# Tuning an Antibody Fv Against a Campylobacter RusA Endonuclease

The target was a RusA-family endodeoxyribonuclease from Campylobacter, possibly a single domain of the full protein. The site lay mainly on its β-strands and adjoining loops, where acidic and basic side chains mingled with hydrophobic ones.

Target sequence: MKLVYVLRLENLTYNPVPYKRTTQRQKWVDKGYKKYLAFKELLRWQFKAQNKAEPRLSGRYHVSIVATYKDKTHGDTDNIAKGVNDALFSDDKLVSGDYDFRYGKFGGLEVKIYKVE

Starting heavy-chain and light-chain variable domains: VH: EVQLQESGPSLVKPSQTLSLTCSVTGDSVSKGSWSWIRKFPGNKLEYMGYIFSGGITLYHPSLKSRISITRDTSKNQHYLQLSSVTTEDTATYYCANNRAKYWGEGTLVTVSA VL: DIVLTQSPATLSVTPGDSVSLSCRASQSIGEYLHWYQQKSHESPRLLIKYADQRMSGIPSRFSGSGSGTDFTLSINSVETEDFGMYFCQQNYSIPRTFGGGTKLEIK

The two are predicted to dock like this:
């Protein structure tokens, strides 16, 4: 497989935001869902800016993710990868991935996207 | 806690196929990433290859023509096959998970006539 | 492939000594360096991930530092249980690669 895109978010004043699902009723008041939507739009905008490509990838990919947390106030969830896939891919059924995390001075996210041949 | 255990033959003849099994408890092989790593005499460690979620594999370029990593999610196992072995494939073979956080106990495989 | 060069190859010390083990990468890998310990007849154990982040259960006498190309594992007041092999491993690019190791042995 071949590395085709790299997305880097650096110097965030907050921790990377995991995927969150909500209901129609709760979308008006769910601060967690609104935070996720804002983060999703940041991912999509930065992907387009950094890769000159539409964040609607389709096909077989492998997505390697390292999240940087600025502090331990984050939830310990595997939903970071789901959020990245939700933001960048039109169909995530053909997407595999690996995920790890670390700590640093600022929040951040590194996403390496490999095209599977 | 994740536990990994290698099993398979300890002696293989040159030109044969080396086949090893990694049995996993405490996590599902259908998720995350799973790898094979070997340690040669002289303490050199080498990543051999990976199987990732979704079944995608990636192999070390030097092994690409001879290696196969597969899995059986119903048995919670993943497998290494290395064809056309030579004495230079003599090593301790480890299976490992998610960027090698947890390792199996290792199994010494000797390739000898 | 990213080459990791560890030095010294062997480090002979007396229990209670403090030591530093070096790992140098052939290109910048940021902080994407892990340290493993392997004692005789055991599997490697992850000590430190991402240059300086000690894993749970690892004694505080172990610490890591560095970024870019130069990394150090420090052991403050070596204990008899610490003798064995130490490997660095880069997690920056695929294929992931290991250094050649440093043997920590009793003087």
């Amino acid at each position: 497989m071949k590395l085709v895109y790299v997305l880097r978010l650096e110097n965030l004043t907050y921790n990377p935001v995991p995927y969150k699902r909500t209901t129609q009723r709760q979308k008006w008041v769910d601060k967690g869902y609104k935070k996720y939507l804002a983060f999703k739009e940041l991912l999509r905008w930065q992907f387009k800016a950094q890769n000159k490509a539409e964040p609607r990838l389709s096909g077989r990919y492998h997505v390697s993710i390292v999240a940087t947390y600025k502090d331990k106030t984050h939830g310990d969830t595997d939903n970071i990868a789901k959020g990245v896939n939700d933001a960048l891919f039109s169909d995530d059924k053909l997407v595999s991935g690996d995920y790890d995390f670390r700590y640093g001075k600022f929040g951040g996210l590194e996403v390496k996207i490999y095209k599977v041949e | 806690e994740v536990q990994l255990q290698e099993s398979g033959p300890s002696l293989v003849k040159p030109s044969q196929t080396l086949s090893l099994t990694c049995s996993v408890t405490g996590d599902s092989v259908s998720k995350g990433s799973w790898s094979w790593i070997r340690k040669f005499p002289g303490n050199k460690l080498e990543y051999m290859g990976y199987i990732f979620s979704g079944g995608i594999t990636l192999y070390h370029p030097s092994l690409k023509s001879r290696i196969s990593i597969t899995r059986d999610t119903s048995k919670n196992q993943h497998y290494l096959q290395l064809s056309s072995v030579t004495t230079e494939d003599t090593a301790t073979y480890y299976c490992a998970n998610n960027r090698a956080k947890y390792w199996g106990e290792g199994t010494l495989v000797t390739v000898s006539a | 492939d990213i080459v990791l060069t560890q030095s010294p190859a062997t480090l002979s010390v007396t229990p209670g000594d403090s030591v530093s083990l070096s790992c140098r990468a052939s290109q910048s890998i940021g902080e994407y360096l892990h340290w493993y310990q392997q004692k005789s007849h055991e599997s490697p154990r992850l000590l430190i991930k991402y240059a300086d982040q000690r894993m749970s259960g690892i004694p505080s006498r172990f610490s890591g530092s560095g970024s870019g190309t130069d990394f150090t594992l420090s052991i403050n007041s070596v204990e008899t249980e610490d003798f064995g092999m130490y490997f660095c491993q880069q997690n920056y690019s695929i294929p992931r690669t290991f250094g050649g190791g440093t043997k920590l042995e009793i003087k």

Residues are numbered sequentially along each chain, without an antibody numbering scheme. All structures and binding outcomes here were computed, not measured.

At the outset, heavy-chain CDR-H2 lay against target Met1, His62 and Ser96, while heavy-chain Arg99 paired with target Asp98. The light chain covered target Val66, Asp100, Arg102, Glu110 and Lys112. Each variant was compared with its parent, the best design up to that point.

## 1. Light-chain positions 50, 91 and 92

Changing light-chain tyrosine 50 to phenylalanine, asparagine 91 to aspartate and tyrosine 92 to alanine was predicted to be harmless but no improvement, so the parent was kept. Phe50 gave up a hydrogen bond to target Asp100, yet its ring still rested on target Val66, Asp100 and Arg102. Asn91 had only grazed target Asp100, and Asp91 made no lasting contact. Ala92 preserved the hydrogen bond to target Lys112, which came from the binder's backbone.

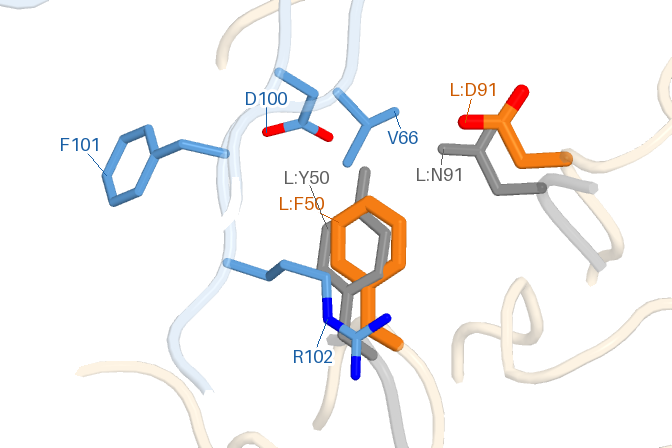
Light-chain tyrosine 50 to phenylalanine and asparagine 91 to aspartate near target Val66, Asp100 and Arg102, with old side chains gray, new ones orange and target residues blue. Each close-up shows one of several predicted models, with close polar atoms joined by dashes; the text counts only contacts that most of the models share.

## 2. Light-chain positions 50, 53 and 93

Light-chain tyrosine 50 to aspartate, glutamine 53 to tryptophan and serine 93 to valine were together predicted to be harmful and were discarded. Asp50 replaced a well-seated ring with a negative charge beside target Asp100, a likely source of repulsion. Trp53 leaned on target Tyr103 but lacked glutamine's hydrogen bond to that residue's backbone and its contact with target Arg102. Closer contact between Val93 and target Lys112 evidently did not compensate.

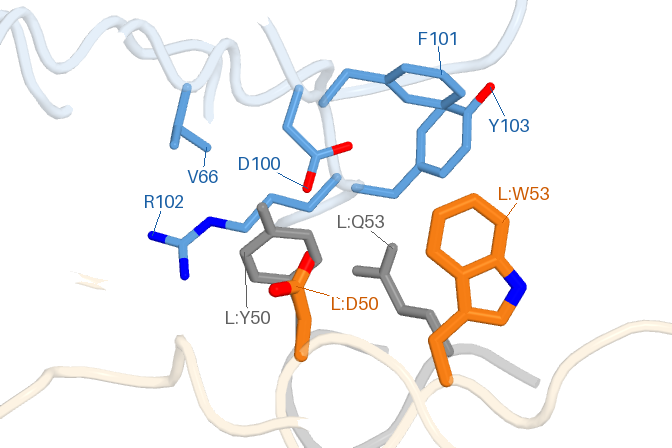
Light-chain tyrosine 50 to aspartate and glutamine 53 to tryptophan, with target Asp100, Arg102 and Tyr103.

## 3. Heavy-chain position 99

Substituting heavy-chain arginine 99 to histidine was predicted to be neutral, and the parent stayed. Arginine had formed a salt bridge with target Asp98 and a hydrogen bond with target Ser64. Histidine lost both, but bonded to the backbone of target Tyr99 and remained against target Asp100. One set of polar contacts apparently stood in for another.

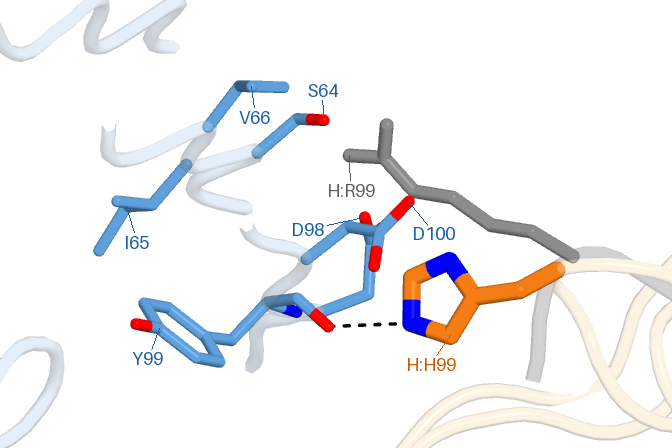
Heavy-chain arginine 99 to histidine beside target Ser64, Asp98, Tyr99 and Asp100.

## 4. Light-chain position 92

On its own, light-chain tyrosine 92 to leucine was predicted to be harmful and was rejected. The backbone hydrogen bond to target Lys112 survived, while elsewhere heavy-chain Phe52 lost contact with target Asp98. These contacts did not explain the result, particularly as alanine had been tolerated here in variant 1.

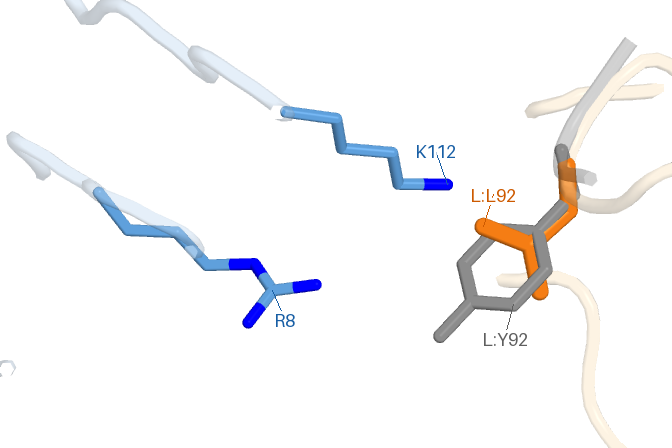
Light-chain tyrosine 92 to leucine near target Arg8 and Lys112.

## 5. Light-chain positions 49 and 50

The pairing of light-chain lysine 49 to isoleucine with tyrosine 50 to aspartate was predicted to be very harmful and was dropped. The complex could not be modelled reliably, so only the parent's contacts offered clues. There, framework residue Lys49 formed a salt bridge with target Asp100 and a hydrogen bond to the backbone of target Phe101. Isoleucine could supply neither, and aspartate would have put a like charge near an acid just deprived of its partner.

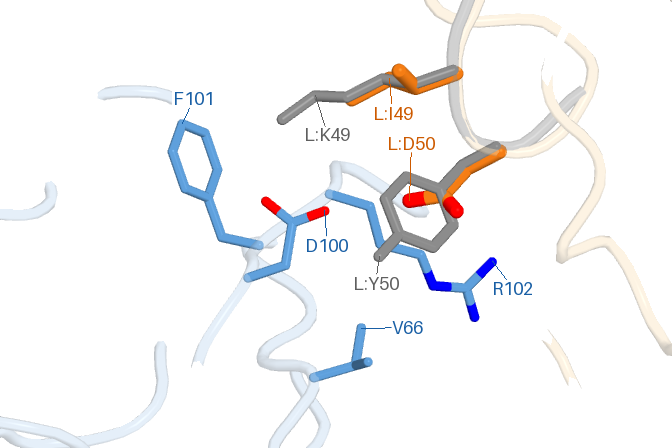
Light-chain lysine 49 to isoleucine and tyrosine 50 to aspartate, overlaid on the parent's pose, with target Val66, Asp100, Phe101 and Arg102.

## 6. Heavy-chain positions 58 and 99, light-chain position 32

Heavy-chain leucine 58 to aspartate and arginine 99 to serine, with light-chain tyrosine 32 to lysine, were predicted to be severely harmful. No trustworthy binding arrangement emerged, and the parent was retained. In it, Leu58 touched target Met1, Arg99 bridged to target Asp98, and Tyr32 covered target Val66 while hydrogen-bonding to target Glu110. Disturbing all these patches at once was probably too much, though no single substitution could be blamed.

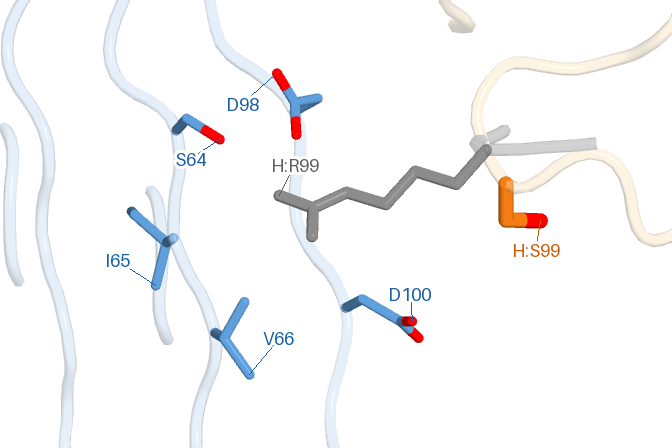
Heavy-chain arginine 99 to serine, overlaid on the parent's pose, with target Ser64, Asp98 and Asp100.

## 7. Heavy-chain position 54

Heavy-chain glycine 54 to lysine was predicted to be helpful, and this variant became the parent. Glycine had merely brushed target Arg60 and Ser96, whereas lysine hydrogen-bonded to the backbone of target Asp92, Lys93 and Val95. A long side chain ending in an ammonium group is well suited to reaching exposed carbonyl oxygens, which probably accounted for the gain. Heavy-chain Phe52 again lost contact with target Asp98, so that loss was compatible with improvement.

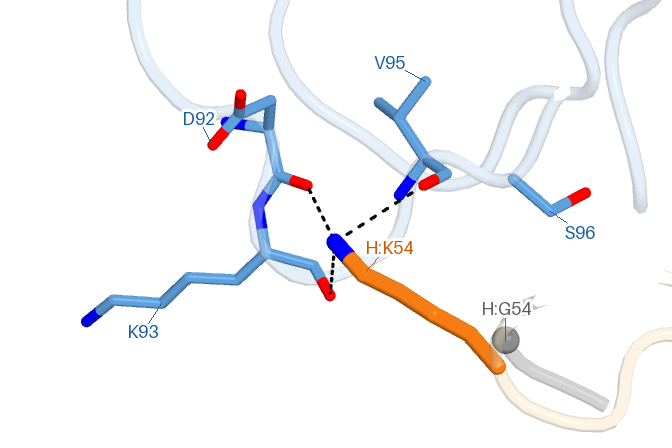
Heavy-chain glycine 54 to lysine with target Asp92, Lys93, Val95 and Ser96.

## 8. Light-chain position 50

Made alone, light-chain tyrosine 50 to phenylalanine was predicted to be neutral and was not carried forward. The ring still lay across target Val66, Asp100 and Arg102, and only the hydrogen bond to target Asp100 disappeared. The hydroxyl group therefore appeared dispensable.

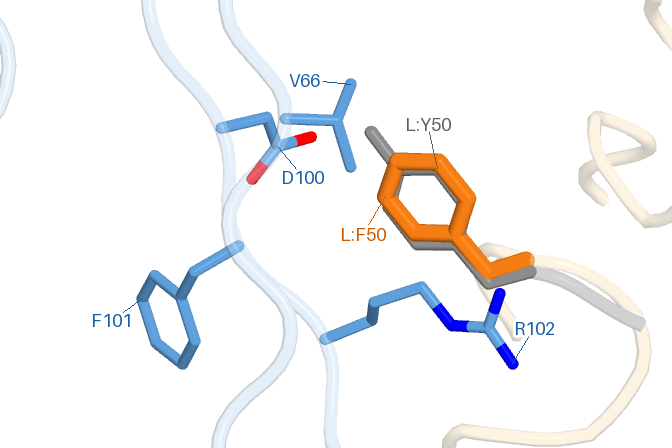
Light-chain tyrosine 50 to phenylalanine against target Val66, Asp100 and Arg102.

## 9. Heavy-chain position 52, light-chain position 31

A harmful effect was predicted for heavy-chain phenylalanine 52 to histidine combined with light-chain glutamate 31 to lysine, so neither was kept. His52 left target His62 for target Ser96 and Gly97, and heavy-chain Tyr50 took up contact with target His62 instead. Lys31 could not reproduce glutamate's salt bridge and scarcely reached target Arg102. Either the shifted ring or the reversed charge might have been responsible.

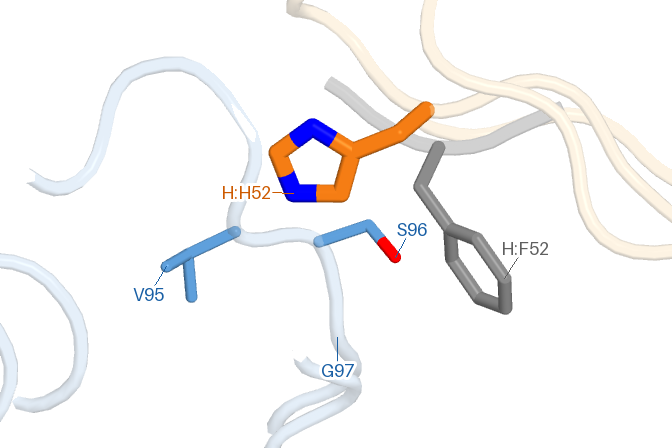
Heavy-chain phenylalanine 52 to histidine near target Val95, Ser96 and Gly97, with the parent overlaid on the new pose.

## 10. Heavy-chain position 52, light-chain positions 93 and 94

Heavy-chain phenylalanine 52 to valine, with light-chain serine 93 to threonine and isoleucine 94 to valine, was predicted to be harmful, leaving the parent in place. Val52 still met target His62, Thr93 came marginally into contact with target Lys112, and Val94 sat more firmly on target Tyr114. The contacts gave no clear reason, although valine offers less surface than an aromatic ring.

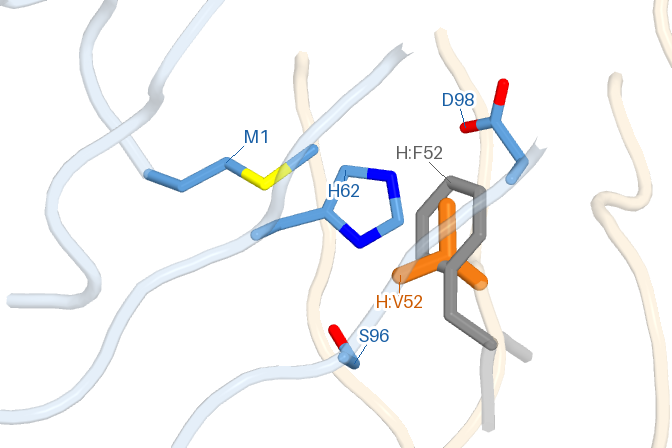
Heavy-chain phenylalanine 52 to valine among target Met1, His62, Ser96 and Asp98.

## 11. Position 53 of both chains

Together, heavy-chain serine 53 to asparagine and light-chain glutamine 53 to asparagine were predicted to be helpful, and both entered the parent. Heavy-chain Asn53 kept the hydrogen bond to the backbone of target Gly97 and added contact with target Ser96. Light-chain Asn53 preserved glutamine's contacts with target Arg102 and Tyr103, including the backbone hydrogen bond. Short amides seemed to fit these strands well, though the credit could not be divided. The gain came even as light-chain Arg96 lost its salt bridge to target Asp98 and heavy-chain Lys54 released target Asp92.

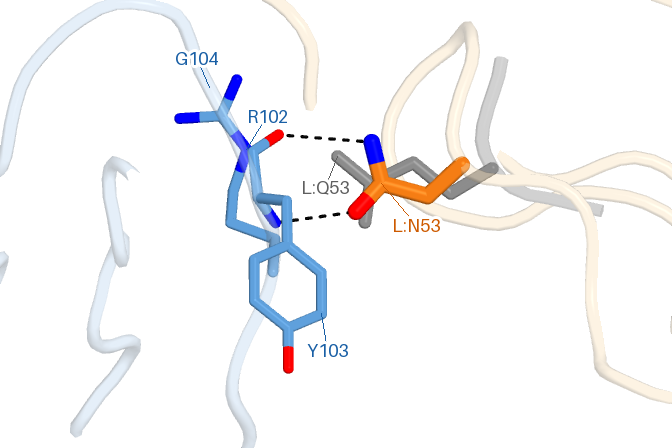
Light-chain glutamine 53 to asparagine beside target Arg102, Tyr103 and Gly104.

## 12. Heavy-chain positions 58 and 98, light-chain position 50

Heavy-chain leucine 58 to tyrosine and asparagine 98 to histidine, with light-chain tyrosine 50 to isoleucine, were predicted to be very harmful and were set aside. Tyr58 still touched target Met1, and His98 stayed against target Asp98 without asparagine's hydrogen bond. Ile50 reached only target Arg102, abandoning target Val66 and Asp100. Since phenylalanine had been tolerated there, losing the broad, flat ring was a plausible contributor.

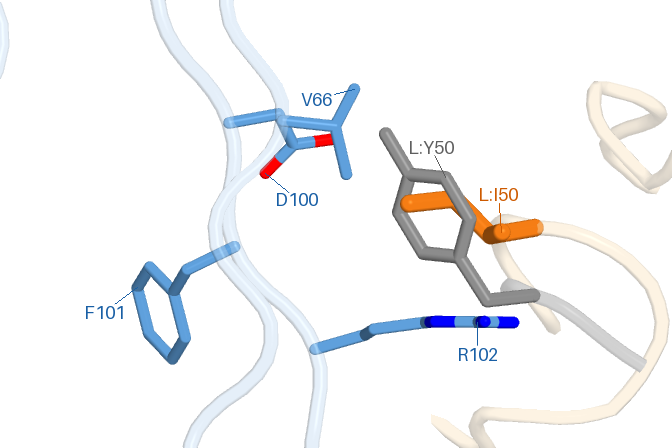
Light-chain tyrosine 50 to isoleucine with target Val66, Asp100 and Arg102.

## 13. Heavy-chain position 98, light-chain positions 92 and 95

The combination of heavy-chain asparagine 98 to serine with light-chain tyrosine 92 to glutamate and proline 95 to methionine was predicted to be helpful and became the parent. Glu92 retained the backbone hydrogen bond to target Lys112 and added a salt bridge to it, although it also approached the like-charged target Glu110. Ser98 gave up a hydrogen bond and hardly met target Asp98, while neither residue at light-chain position 95 held a steady contact. The salt bridge was the most evident explanation, but it was not tested alone.

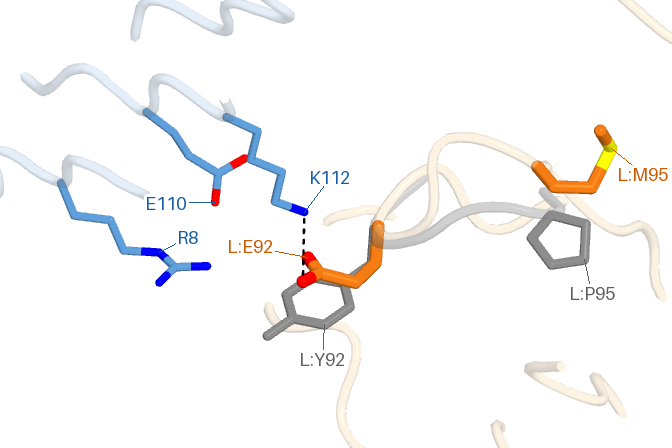
Light-chain tyrosine 92 to glutamate and proline 95 to methionine, with target Arg8, Glu110 and Lys112.

## 14. Heavy-chain positions 52 and 53, light-chain position 31

Heavy-chain phenylalanine 52 to serine and asparagine 53 to tyrosine, plus light-chain glutamate 31 to arginine, were predicted to be harmful and were not adopted. Ser52 traded contact with target Met1 and His62 for a hydrogen bond to target Ser96. Tyr53 lay over target Ser96 and Gly97 but lost the backbone hydrogen bond. Arg31 turned the salt bridge with target Arg102 into a meeting of positive charges, probably an unfavorable one.

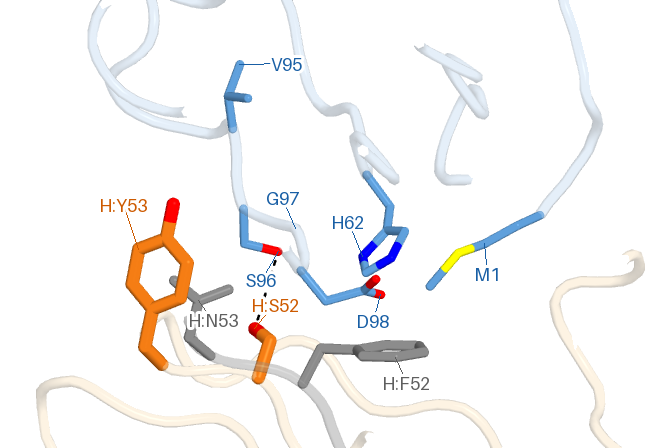
Heavy-chain phenylalanine 52 to serine and asparagine 53 to tyrosine near target Met1, His62, Ser96 and Gly97.

## 15. Light-chain positions 32, 53 and 96

Light-chain tyrosine 32 to glutamate, asparagine 53 to aspartate and arginine 96 to leucine were predicted to be strongly harmful, and the parent stood. Glu32 lost the ring's contact with target Val66 and set a negative charge beside target Glu110, a likely penalty. Asp53 still bonded to the backbone of target Tyr103 but no longer rested on it or on target Arg102. Leu96 lost what had become a faint contact with target Asp98. A new salt bridge between light-chain Asp52 and target Arg102 did not offset these changes.

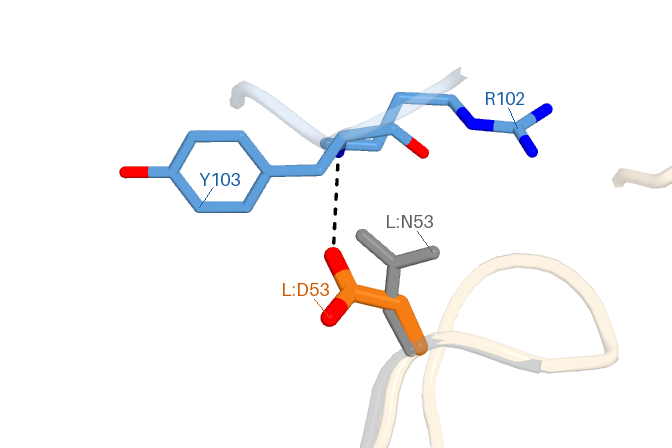
Light-chain asparagine 53 to aspartate beside target Arg102 and Tyr103.

## The resulting design

Variant 13 was the best overall, with a confidently modelled interface and predicted binding far better than the starting design's. It carried heavy-chain Asn53, Lys54 and Ser98, and light-chain Asn53, Glu92 and Met95.

Final sequences: VH: EVQLQESGPSLVKPSQTLSLTCSVTGDSVSKGSWSWIRKFPGNKLEYMGYIFNKGITLYHPSLKSRISITRDTSKNQHYLQLSSVTTEDTATYYCANSRAKYWGEGTLVTVSA VL: DIVLTQSPATLSVTPGDSVSLSCRASQSIGEYLHWYQQKSHESPRLLIKYADNRMSGIPSRFSGSGSGTDFTLSINSVETEDFGMYFCQQNESIMRTFGGGTKLEIK

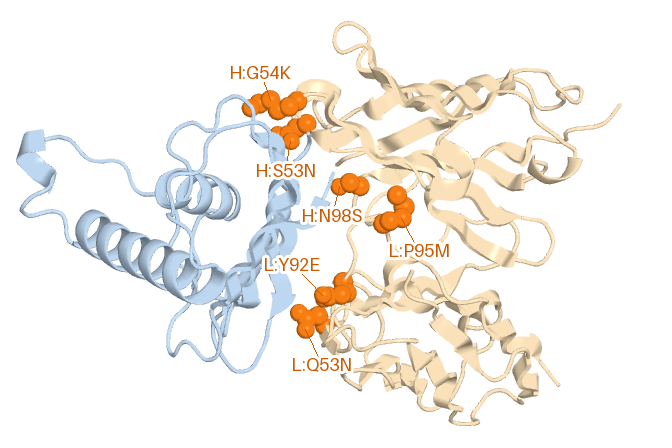
The final complex, with the target pale blue, the binder pale orange and side chains that differ from the start as orange spheres.

## What the target asked of a binder

The predictions favored hydrogen bonds to the target's exposed backbone. Heavy-chain Lys54, reaching target Lys93 and Val95, gave the only gain traced to a single substitution. Asparagine at position 53 of each chain suited target Gly97 and Tyr103.

They also favored aromatic rings at light-chain positions 32 and 50, over target Val66, with either tyrosine or phenylalanine serving at 50. Phenylalanine was preferred at heavy-chain position 52, against target Met1 and His62, though its replacements always came with other changes.

The favored charges were complementary: light-chain Glu31 faced target Arg102, Lys49 faced target Asp100, and Glu92 faced target Lys112. Heavy-chain position 99 accepted arginine or histidine near target Asp98 and Asp100.

The predictions disfavored leucine at light-chain position 92 and, within combined substitutions, acids at light-chain positions 32 and 50, bases at light-chain position 31, and bulky aromatics at position 53 of either chain.